Interviewer: A histidine on one of the target's helices sits in the middle of this site. The target is a GIY-YIG domain-containing protein from Terriglobia, possibly just one domain of it, and the binder is a nanobody.

Target sequence: MPFEQITPRPFTAEGVHTYAPSVGGVYGISNAREWIYIGHTDNIRRALLDHFQDAGSDLMRKKPQGFVYEVCDELRCLSRQNRLVLEYEPACNRRSHGDR

Starting nanobody, numbered sequentially along the chain: QVQLQESGGGLVQPGGSLRLSCAASGSLLGNLVVGWYRQDPGKGRELVALIETDGDTWYAGSVKGRFTISRDNAKNTVYLEMSSLKPEDTAVYYCNALREGEGPEPPGFWGQGTQVTVSS

Predicted structure:
């Protein structure tokens, strides 16, 4: 099932501060061509802001332009993220952080 | 109506320190998400620091370790402590206060800005 949000918000620190909530959920990051990354978190705003800390990451090199999110509780977030990753096959969701 | 007033800007040499204040009237800053932005003329605003209603903080990579955001609820004021200032920190600094959970319209309240100039 796709993200419920129809229109991506601007993927900038101001856009994230303005539109992303400080609660748990799933989020997706995109550019004009593709979905770049889908994650889950206990704080959507914090997770999105933290991507700006690593300008050299594979994600940031894809020049992300937009984000979407869905609020969900911890029990649902992992399952929801996994389904969204299967649906969209985002470019940067190949390995979990810290895994080989 | 919520009003924000920034103060504490000025001219400082590289390596110096300043403390900016964002004082509020008309609402309690403890219930708002407060961010400090900076802007060069003709450019967009850059978020440099954020403090959540629960006190959690975030910093842009360019200022992390040098800037500290804090809130004093008794004075209804948010501070930005800036140290090890560099010429690239020169900008007009604005505070913004935003209610958590507001609708999609841009919101929140902005101050008028305070100039910080870092030059040798």
């Amino acid at each position: 099932m796709p993200f419920e949000q129809i229109t991506p918000r601007p993927f900038t620190a101001e856009g994230v501060h303005t539109y992303a909530p400080s609660v748990g959920g799933v989020y997706g990051i995109s550019n004009a061509r593709e979905w770049i990354y889908i994650g889950h978190t206990d704080n959507i705003r914090r997770a999105l802001l933290d991507h700006f800390q690593d300008a050299g990451s594979d994600l940031m090199r894809k020049k992300p332009q937009g984000f979407v999110y869905e609020v969900c509780d911890e029990l649902r977030c992992l399952s929801r993220q996994n389904r969204l990753v299967l649906e969209y096959e985002p470019a940067c969701n190949r390995r979990s952080h810290g895994d080989r | 109506q919520v009003q924000l007033q920034e103060s504490g800007g000025g001219l400082v040499q590289p390596g110096g320190s300043l403390r900016l204040s964002c004082a509020a009237s008309g609402s309690l800053l403890g219930n708002l998400v407060v961010g400090w932005y900076r802007q060069d003329p003709g450019k967009g605003r850059e978020l440099v620091a954020l403090i959540e209603t629960d006190g959690d903080t975030w910093y842009a990579g360019s200022v992390k370790g040098r800037f500290t955001i804090s809130r004093d609820n008794a004075k209804n004021t948010v501070y930005l402590e800036m140290s090890s200032l560099k010429p690239e920190d020169t900008a007009v600094y604005y505070c913004n206060a935003l209610r958590e959970g507001e609708g999609p319209e841009p919101p929140g309240f902005w101050g008028q800005g305070t100039q910080v100039t870092v030059s040798s």

How do they meet?

Designer: Every structure and binding verdict here comes from computation, not experiment. That histidine is target H17, and the nanobody's Y37, L47, L50, N96 and L98 gather around it. Nearby, binder E52 and E100 form salt bridges with target R45, binder D56 pairs with target R46, and binder W58 rests on target L49.

Interviewer: Mutations are all in the nanobody, and each mutant is compared with the parent sequence, the best so far. After L98Q+P104E, does binding go down?

Designer: No, it is predicted to go up, and this becomes the parent sequence. In CDR3, L98 lies against target H17 and T18. Glutamine keeps the H17 packing and adds a hydrogen bond to its backbone, so a polar tip may suit this spot. E104, like the proline it replaces, only grazes the target. Binder L47 also gains contact with target E14, and W58 with target A13, though T57 loses a bond to target R46.

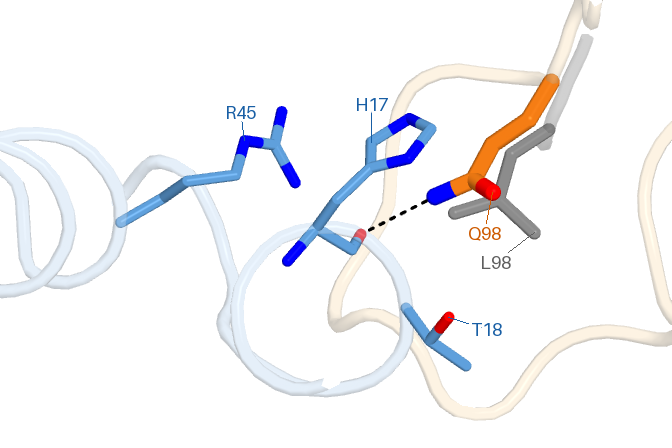
L98Q beside target H17, T18 and R45, with the old side chain gray, the new one orange and target residues blue. The close-ups each come from a single predicted structure, whose polar contacts are dashed; the discussion ignores those that don't recur across predictions.

Interviewer: Is N31D+W58Y+E104P+P106L an upgrade?

Designer: No, a large predicted downgrade, with no reliable binding pose. In the parent, CDR2's W58 lies across target A13 and L49 and hydrogen-bonds to the L49 backbone. Tyrosine has a smaller ring and lacks the indole NH, which could explain it, since the other three positions make little or no contact.

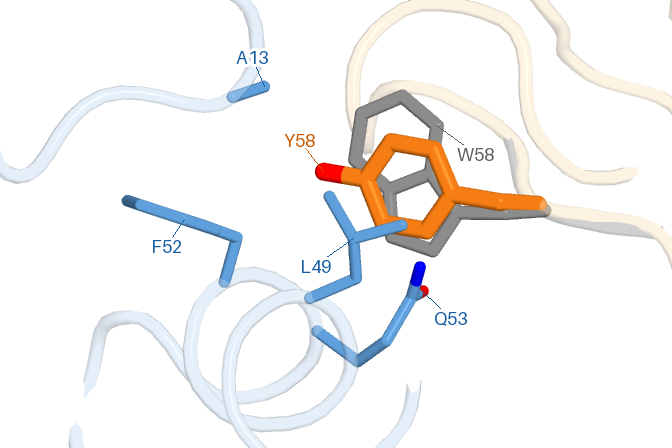
W58Y laid onto the parent's pose, near target A13, L49, F52 and Q53.

Interviewer: Is L29I+V33A+W58H+G103Y an upgrade or a downgrade?

Designer: A steep downgrade in the prediction, again without a trustworthy pose. L29 has no steady contact, and V33 and G103 only skim the target. That makes W58 the natural suspect: histidine offers a ring NH but far less nonpolar surface.

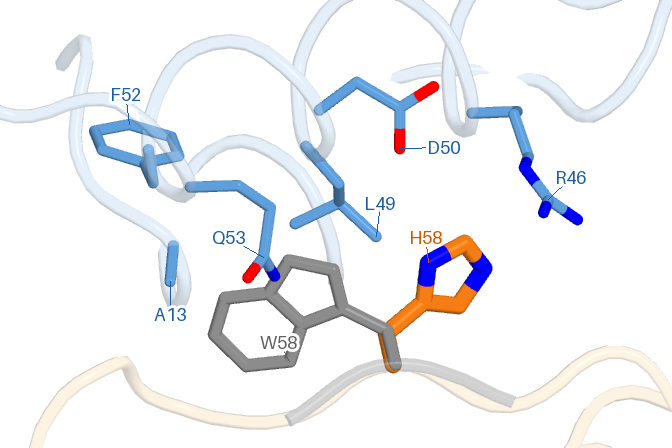
W58H laid onto the parent's pose, near target A13, L49 and Q53.

Interviewer: Does L28P+P106M lose or gain affinity?

Designer: It is predicted to lose a great deal, and no dependable pose emerges. Neither L28 in CDR1 nor P106 in CDR3 steadily touches the target, so contacts don't explain this. Adding one proline and removing another might alter the loops' shapes.

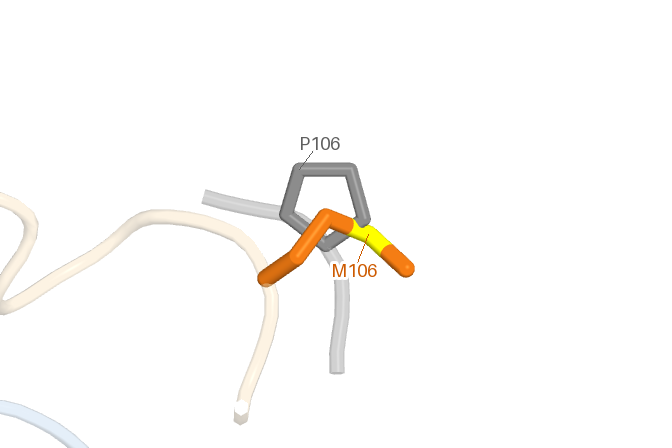
P106M, with no target residue close enough to draw.

Interviewer: With N31D+D56H+E102R+P106M, does binding drop?

Designer: No, modelled binding rises, and all four carry forward. In CDR2, D56 by now only brushes target R46, whereas histidine packs against it, and binder E52 and D54 gain salt bridges to that arginine. A ring alongside it and acids at its charged tip make a plausible fit. In CDR3, R102 touches target P21 more lightly than the glutamate does, while D31 and M106 make no steady contact. No one mutation can be credited.

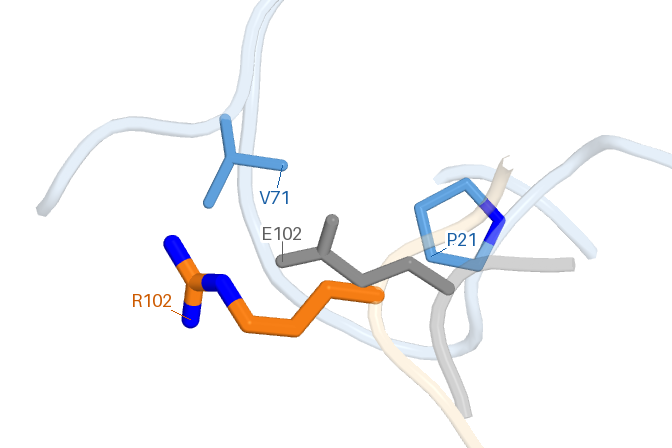
E102R near target P21 and V71.

Interviewer: Is Y59D+E100R an improvement?

Designer: No, a predicted downgrade. Position 59 keeps its hydrogen bond to target Q53, which uses the binder's backbone. In CDR3, arginine at 100 bonds to target S22 but gives up the salt bridge to target R45, and binder E52 loses its bridges to both target arginines. A positive charge probably sits poorly beside this basic patch.

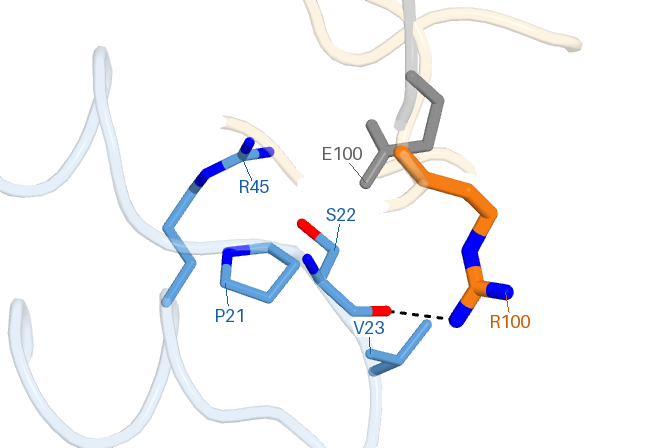
E100R near target S22 and R45.

Interviewer: Which way does V33A+W58Y go, up or down?

Designer: Far down, by the computation, with no credible pose. Alanine trims a CDR1 residue that only grazes target H17 and R45, while tyrosine replaces the indole that covers target A13 and L49. Suspicion of position 58 grows, though V33A could contribute.

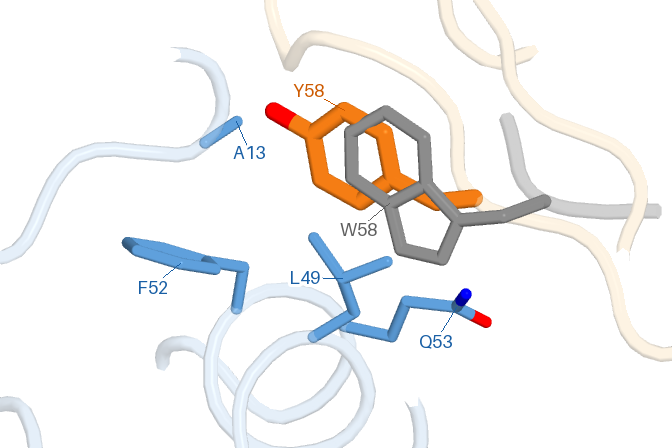
W58Y near target A13, L49, F52 and Q53.

Interviewer: Does L50V+G103Y gain affinity or lose it?

Designer: It loses predicted affinity. Valine in CDR2 still meets target H17, but the binder's framework residue Y37 loses its hydrogen bond to H17 and its packing on target E14. Binder E52 also lets go of target R45. The shorter side chain may unsettle the pocket around the histidine, while Y103, for all its bulk, only skims target Y19 and P21.

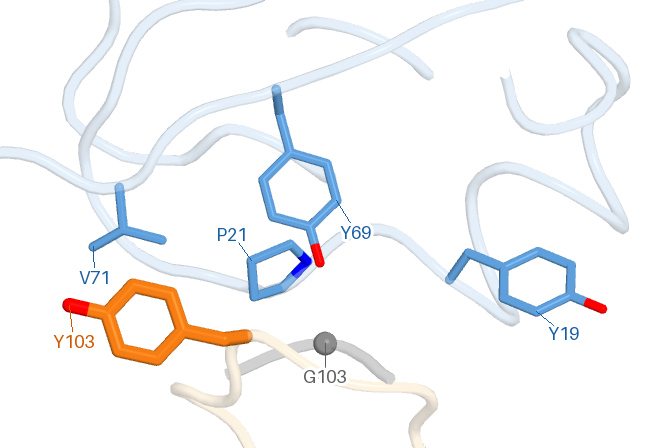
G103Y near target Y19, P21, Y69 and V71.

Interviewer: After G101S+G103R, does binding weaken?

Designer: Yes, sharply, in the model. Both CDR3 glycines touch the target lightly in the parent. S101 remains marginal and R103 reaches target V71, but binder E52 and E100 both lose their salt bridges to target R45. The glycines may allow a loop shape that positions E100.

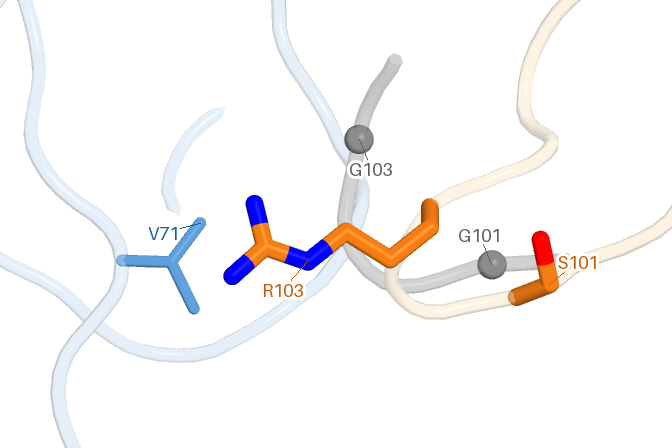
G101S+G103R near target V71, with the parent laid onto the new pose.

Interviewer: Does E100Y+E104V count as an upgrade?

Designer: No, a major predicted downgrade. In the parent, E100 pairs with target R45 and E104 with target R9. Tyrosine finds no steady contact, and valine only brushes target T18, Y19 and Y69. Both salt bridges go, with little to replace them.

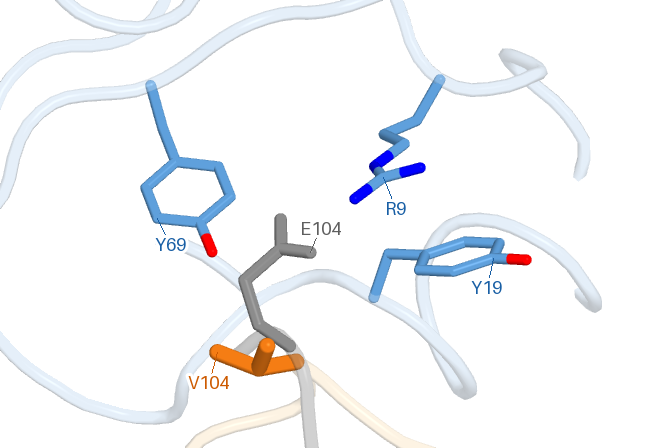
E104V near target R9, Y19 and Y69.

Interviewer: Is L32Y+H56D+Q98E+E100D a step up or a step down?

Designer: A long step down in predicted binding, and the pose becomes unreliable. L32 has no steady contact, but the other three do. H56D removes the ring against target R46, Q98E removes the amide NH₂ that can donate to the target's H17 backbone, and E100D shortens the reach toward target R45. Any of these could matter.

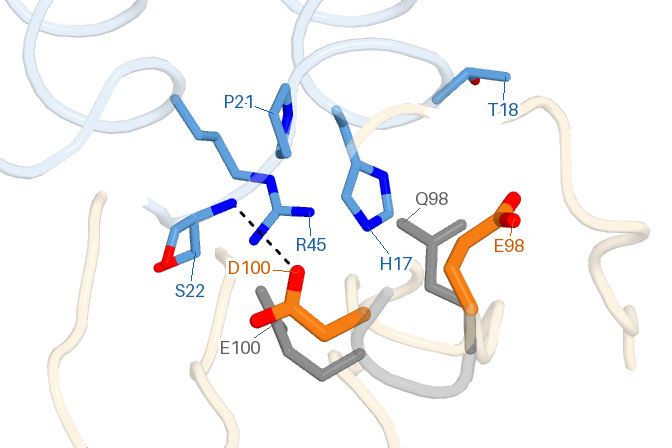
Q98E+E100D near target H17, T18, S22 and R45.

Interviewer: Does V33Y+G103D lose or gain affinity?

Designer: It is expected to lose heavily. Both positions go from glancing to firm contact: Y33 hydrogen-bonds to target S22 and presses on R45, and D103 meets target Y69. Yet binder E52 and E100 both lose their bridges to R45. The tyrosine may be crowding them out.

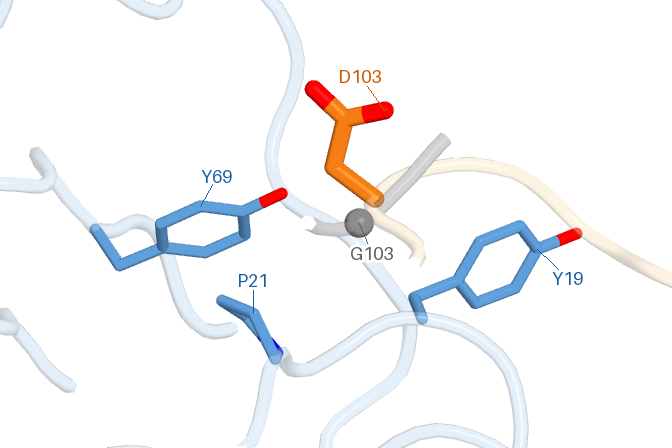
G103D near target Y19, P21 and Y69.

Interviewer: Does binding fall with E100H+G103L?

Designer: Yes, it is predicted to fall. Histidine gives up the salt bridge to target R45 and only grazes target S22, while L103 loses even the glycine's light contacts. Binder Q98 picks up a hydrogen bond to R45, but E52 loses its bridge there, so the arginine's charge seems less well matched.

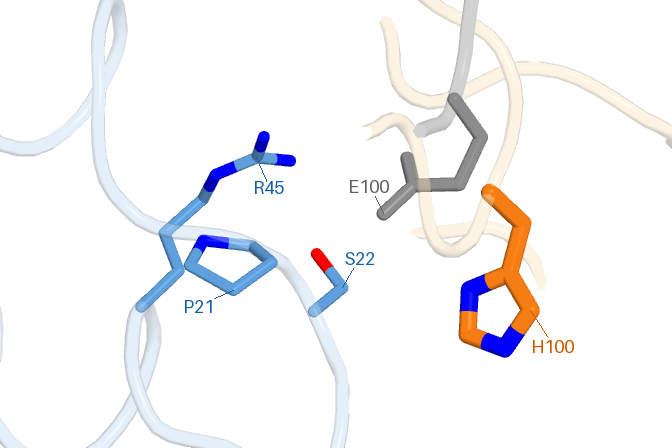
E100H near target P21, S22 and R45.

Interviewer: Is L28P+G108S an upgrade?

Designer: Yes, a large predicted upgrade, and it becomes the parent sequence. Neither position, one in CDR1 and one in CDR3, steadily touches the target before or after. Elsewhere, binder Q98 trades its packing on target H17 for hydrogen bonds to the target's T18 backbone and R45, and M106 gains packing on target A20. Binder E52 loses its bridge to R45.

Proline and serine both restrict the backbone more than the residues they replace, so the loops may settle differently. L28P also appears in the poorly scoring L28P+P106M, which suggests that the surrounding sequence matters.

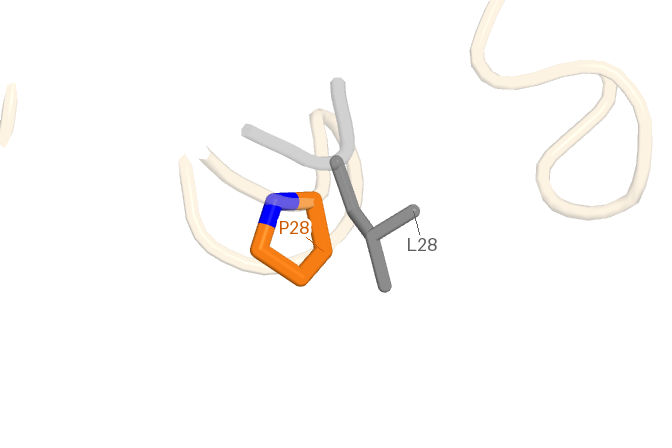
L28P, with no target residue near enough to show.

Interviewer: Upgrade or downgrade for E52S+H56W?

Designer: A predicted downgrade. In CDR2, E52 now hydrogen-bonds to target S22 and forms a salt bridge with target R46, while serine manages only a hydrogen bond to R46. Tryptophan covers target R46 and L49, but binder Q98 loses its bond to the target's H17 backbone, and M106 comes off target Y19 and A20. Extra packing here apparently cannot repay those losses.

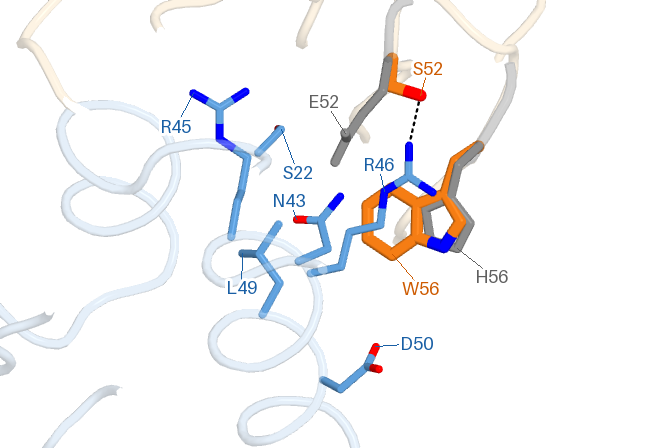
E52S+H56W near target S22, R45, R46 and L49.

Interviewer: Does D54S+W58L+R102K+G103I gain or lose affinity?

Designer: It suffers a large computed loss, and no convincing pose remains. Serine removes the charge that pairs with target R46, and leucine has neither the flat face nor the hydrogen-bond donor that W58 offers target L49. Those seem likelier causes than the changes at 102 and 103, where the parent's contact is faint.

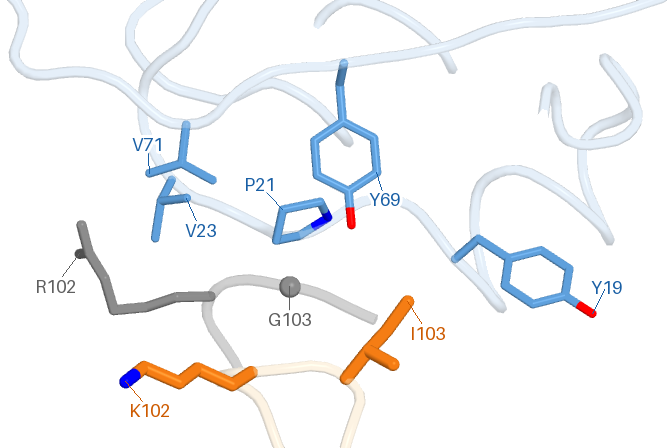
R102K+G103I laid onto the parent's pose, near target Y19, P21, V23, Y69 and V71.

Interviewer: After Q98I+R102E, does binding go down?

Designer: Yes, the predicted drop is large. Isoleucine packs against target H17, but cannot make glutamine's hydrogen bonds to target R45 or the H17 and T18 backbone. E102 loses the arginine's light contacts, and binder M106 slips off target A20 and P21. Together with the earlier L98Q mutant, this suggests that position 98 needs more than nonpolar packing.

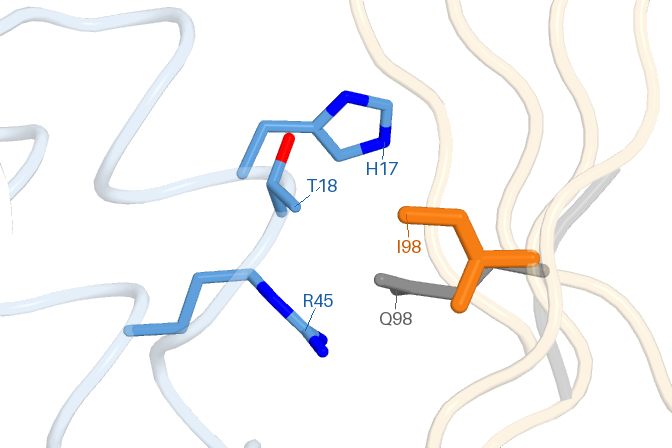
Q98I near target H17, T18 and R45.

Interviewer: Is E100N+E104V an improvement?

Designer: No, a downgrade in the model. Uncharged asparagine only brushes target S22 and R45, giving up the salt bridge. E104 is marginal in this parent, and valine makes no steady contact. Binder Q98 also loses its bond to target T18, and M106 its packing on target A20. The missing charge at 100 is the likelier cause.

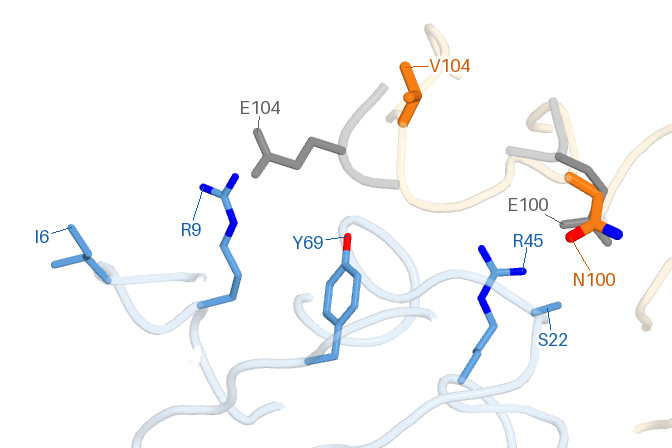
E100N+E104V near target R9, S22, R45 and Y69.

Interviewer: Is H56D+R102E+G103D+M106R an upgrade or a downgrade?

Designer: A predicted downgrade. M106 lies along target Y19, A20 and P21. Arginine there hydrogen-bonds to the target's T18 and A20 backbone, but brings a positive charge close to target R45. D56 only grazes target R46, and binder E52 and D54 lose their bridges to it. E102 meets target V23, and D103 has no steady contact. New salt bridges from binder E52 to target R45 and binder E104 to target R9 do not appear to compensate.

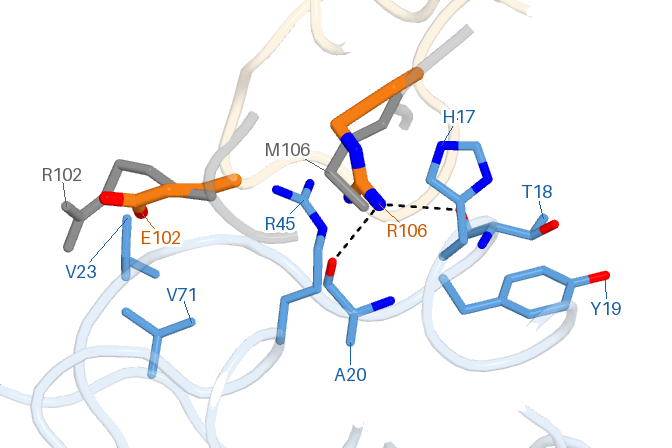
R102E+M106R near target T18, Y19, A20, V23 and R45.

Interviewer: Which design comes out best overall?

Designer: The one carrying L28P+N31D+D56H+L98Q+E102R+P104E+P106M+G108S. Its predicted binding is far better than the starting nanobody's, and its modelled interface is confident.

Final sequence: QVQLQESGGGLVQPGGSLRLSCAASGSPLGDLVVGWYRQDPGKGRELVALIETDGHTWYAGSVKGRFTISRDNAKNTVYLEMSSLKPEDTAVYYCNAQREGRGEEMPSFWGQGTQVTVSS

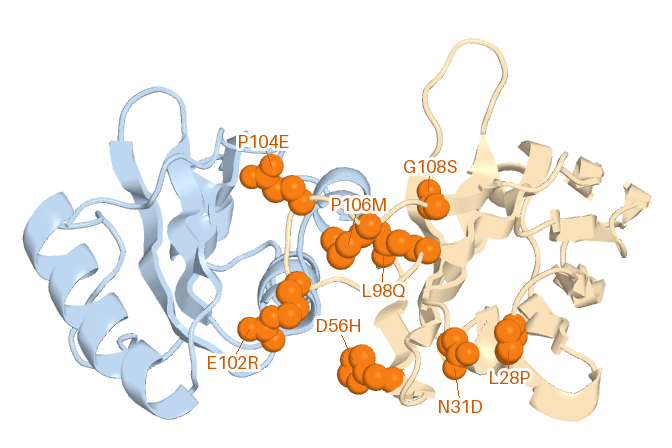
The final complex, with the target pale blue, the binder pale orange and side chains that differ from the start as orange spheres.

Interviewer: What does this target want from a binder?

Designer: The predictions favor enclosing target H17 with the binder's Y37, L47 and L50, and placing glutamine at 98 to hydrogen-bond with the target backbone there and with R45. They favor tryptophan at 58 across target A13 and L49, and methionine at 106 along target Y19 to P21. The target's arginines suit acidic partners: binder E100 for R45, and binder E52 and D54 for R46, with H56 packed alongside. Binder K64 and the Y59 backbone add hydrogen bonds to target Q53.

The predictions argue against smaller residues at 58, positive charge near target R45, and replacing E100, Q98 or G103. Every mutant that replaces G103 fares worse, even when the new side chain gains contact. Because the mutations come in groups, these are inferences from recurring patterns. Loop positions off the interface deserve attention too, since P28 and S108 together bring the largest predicted gain without steadily touching the target.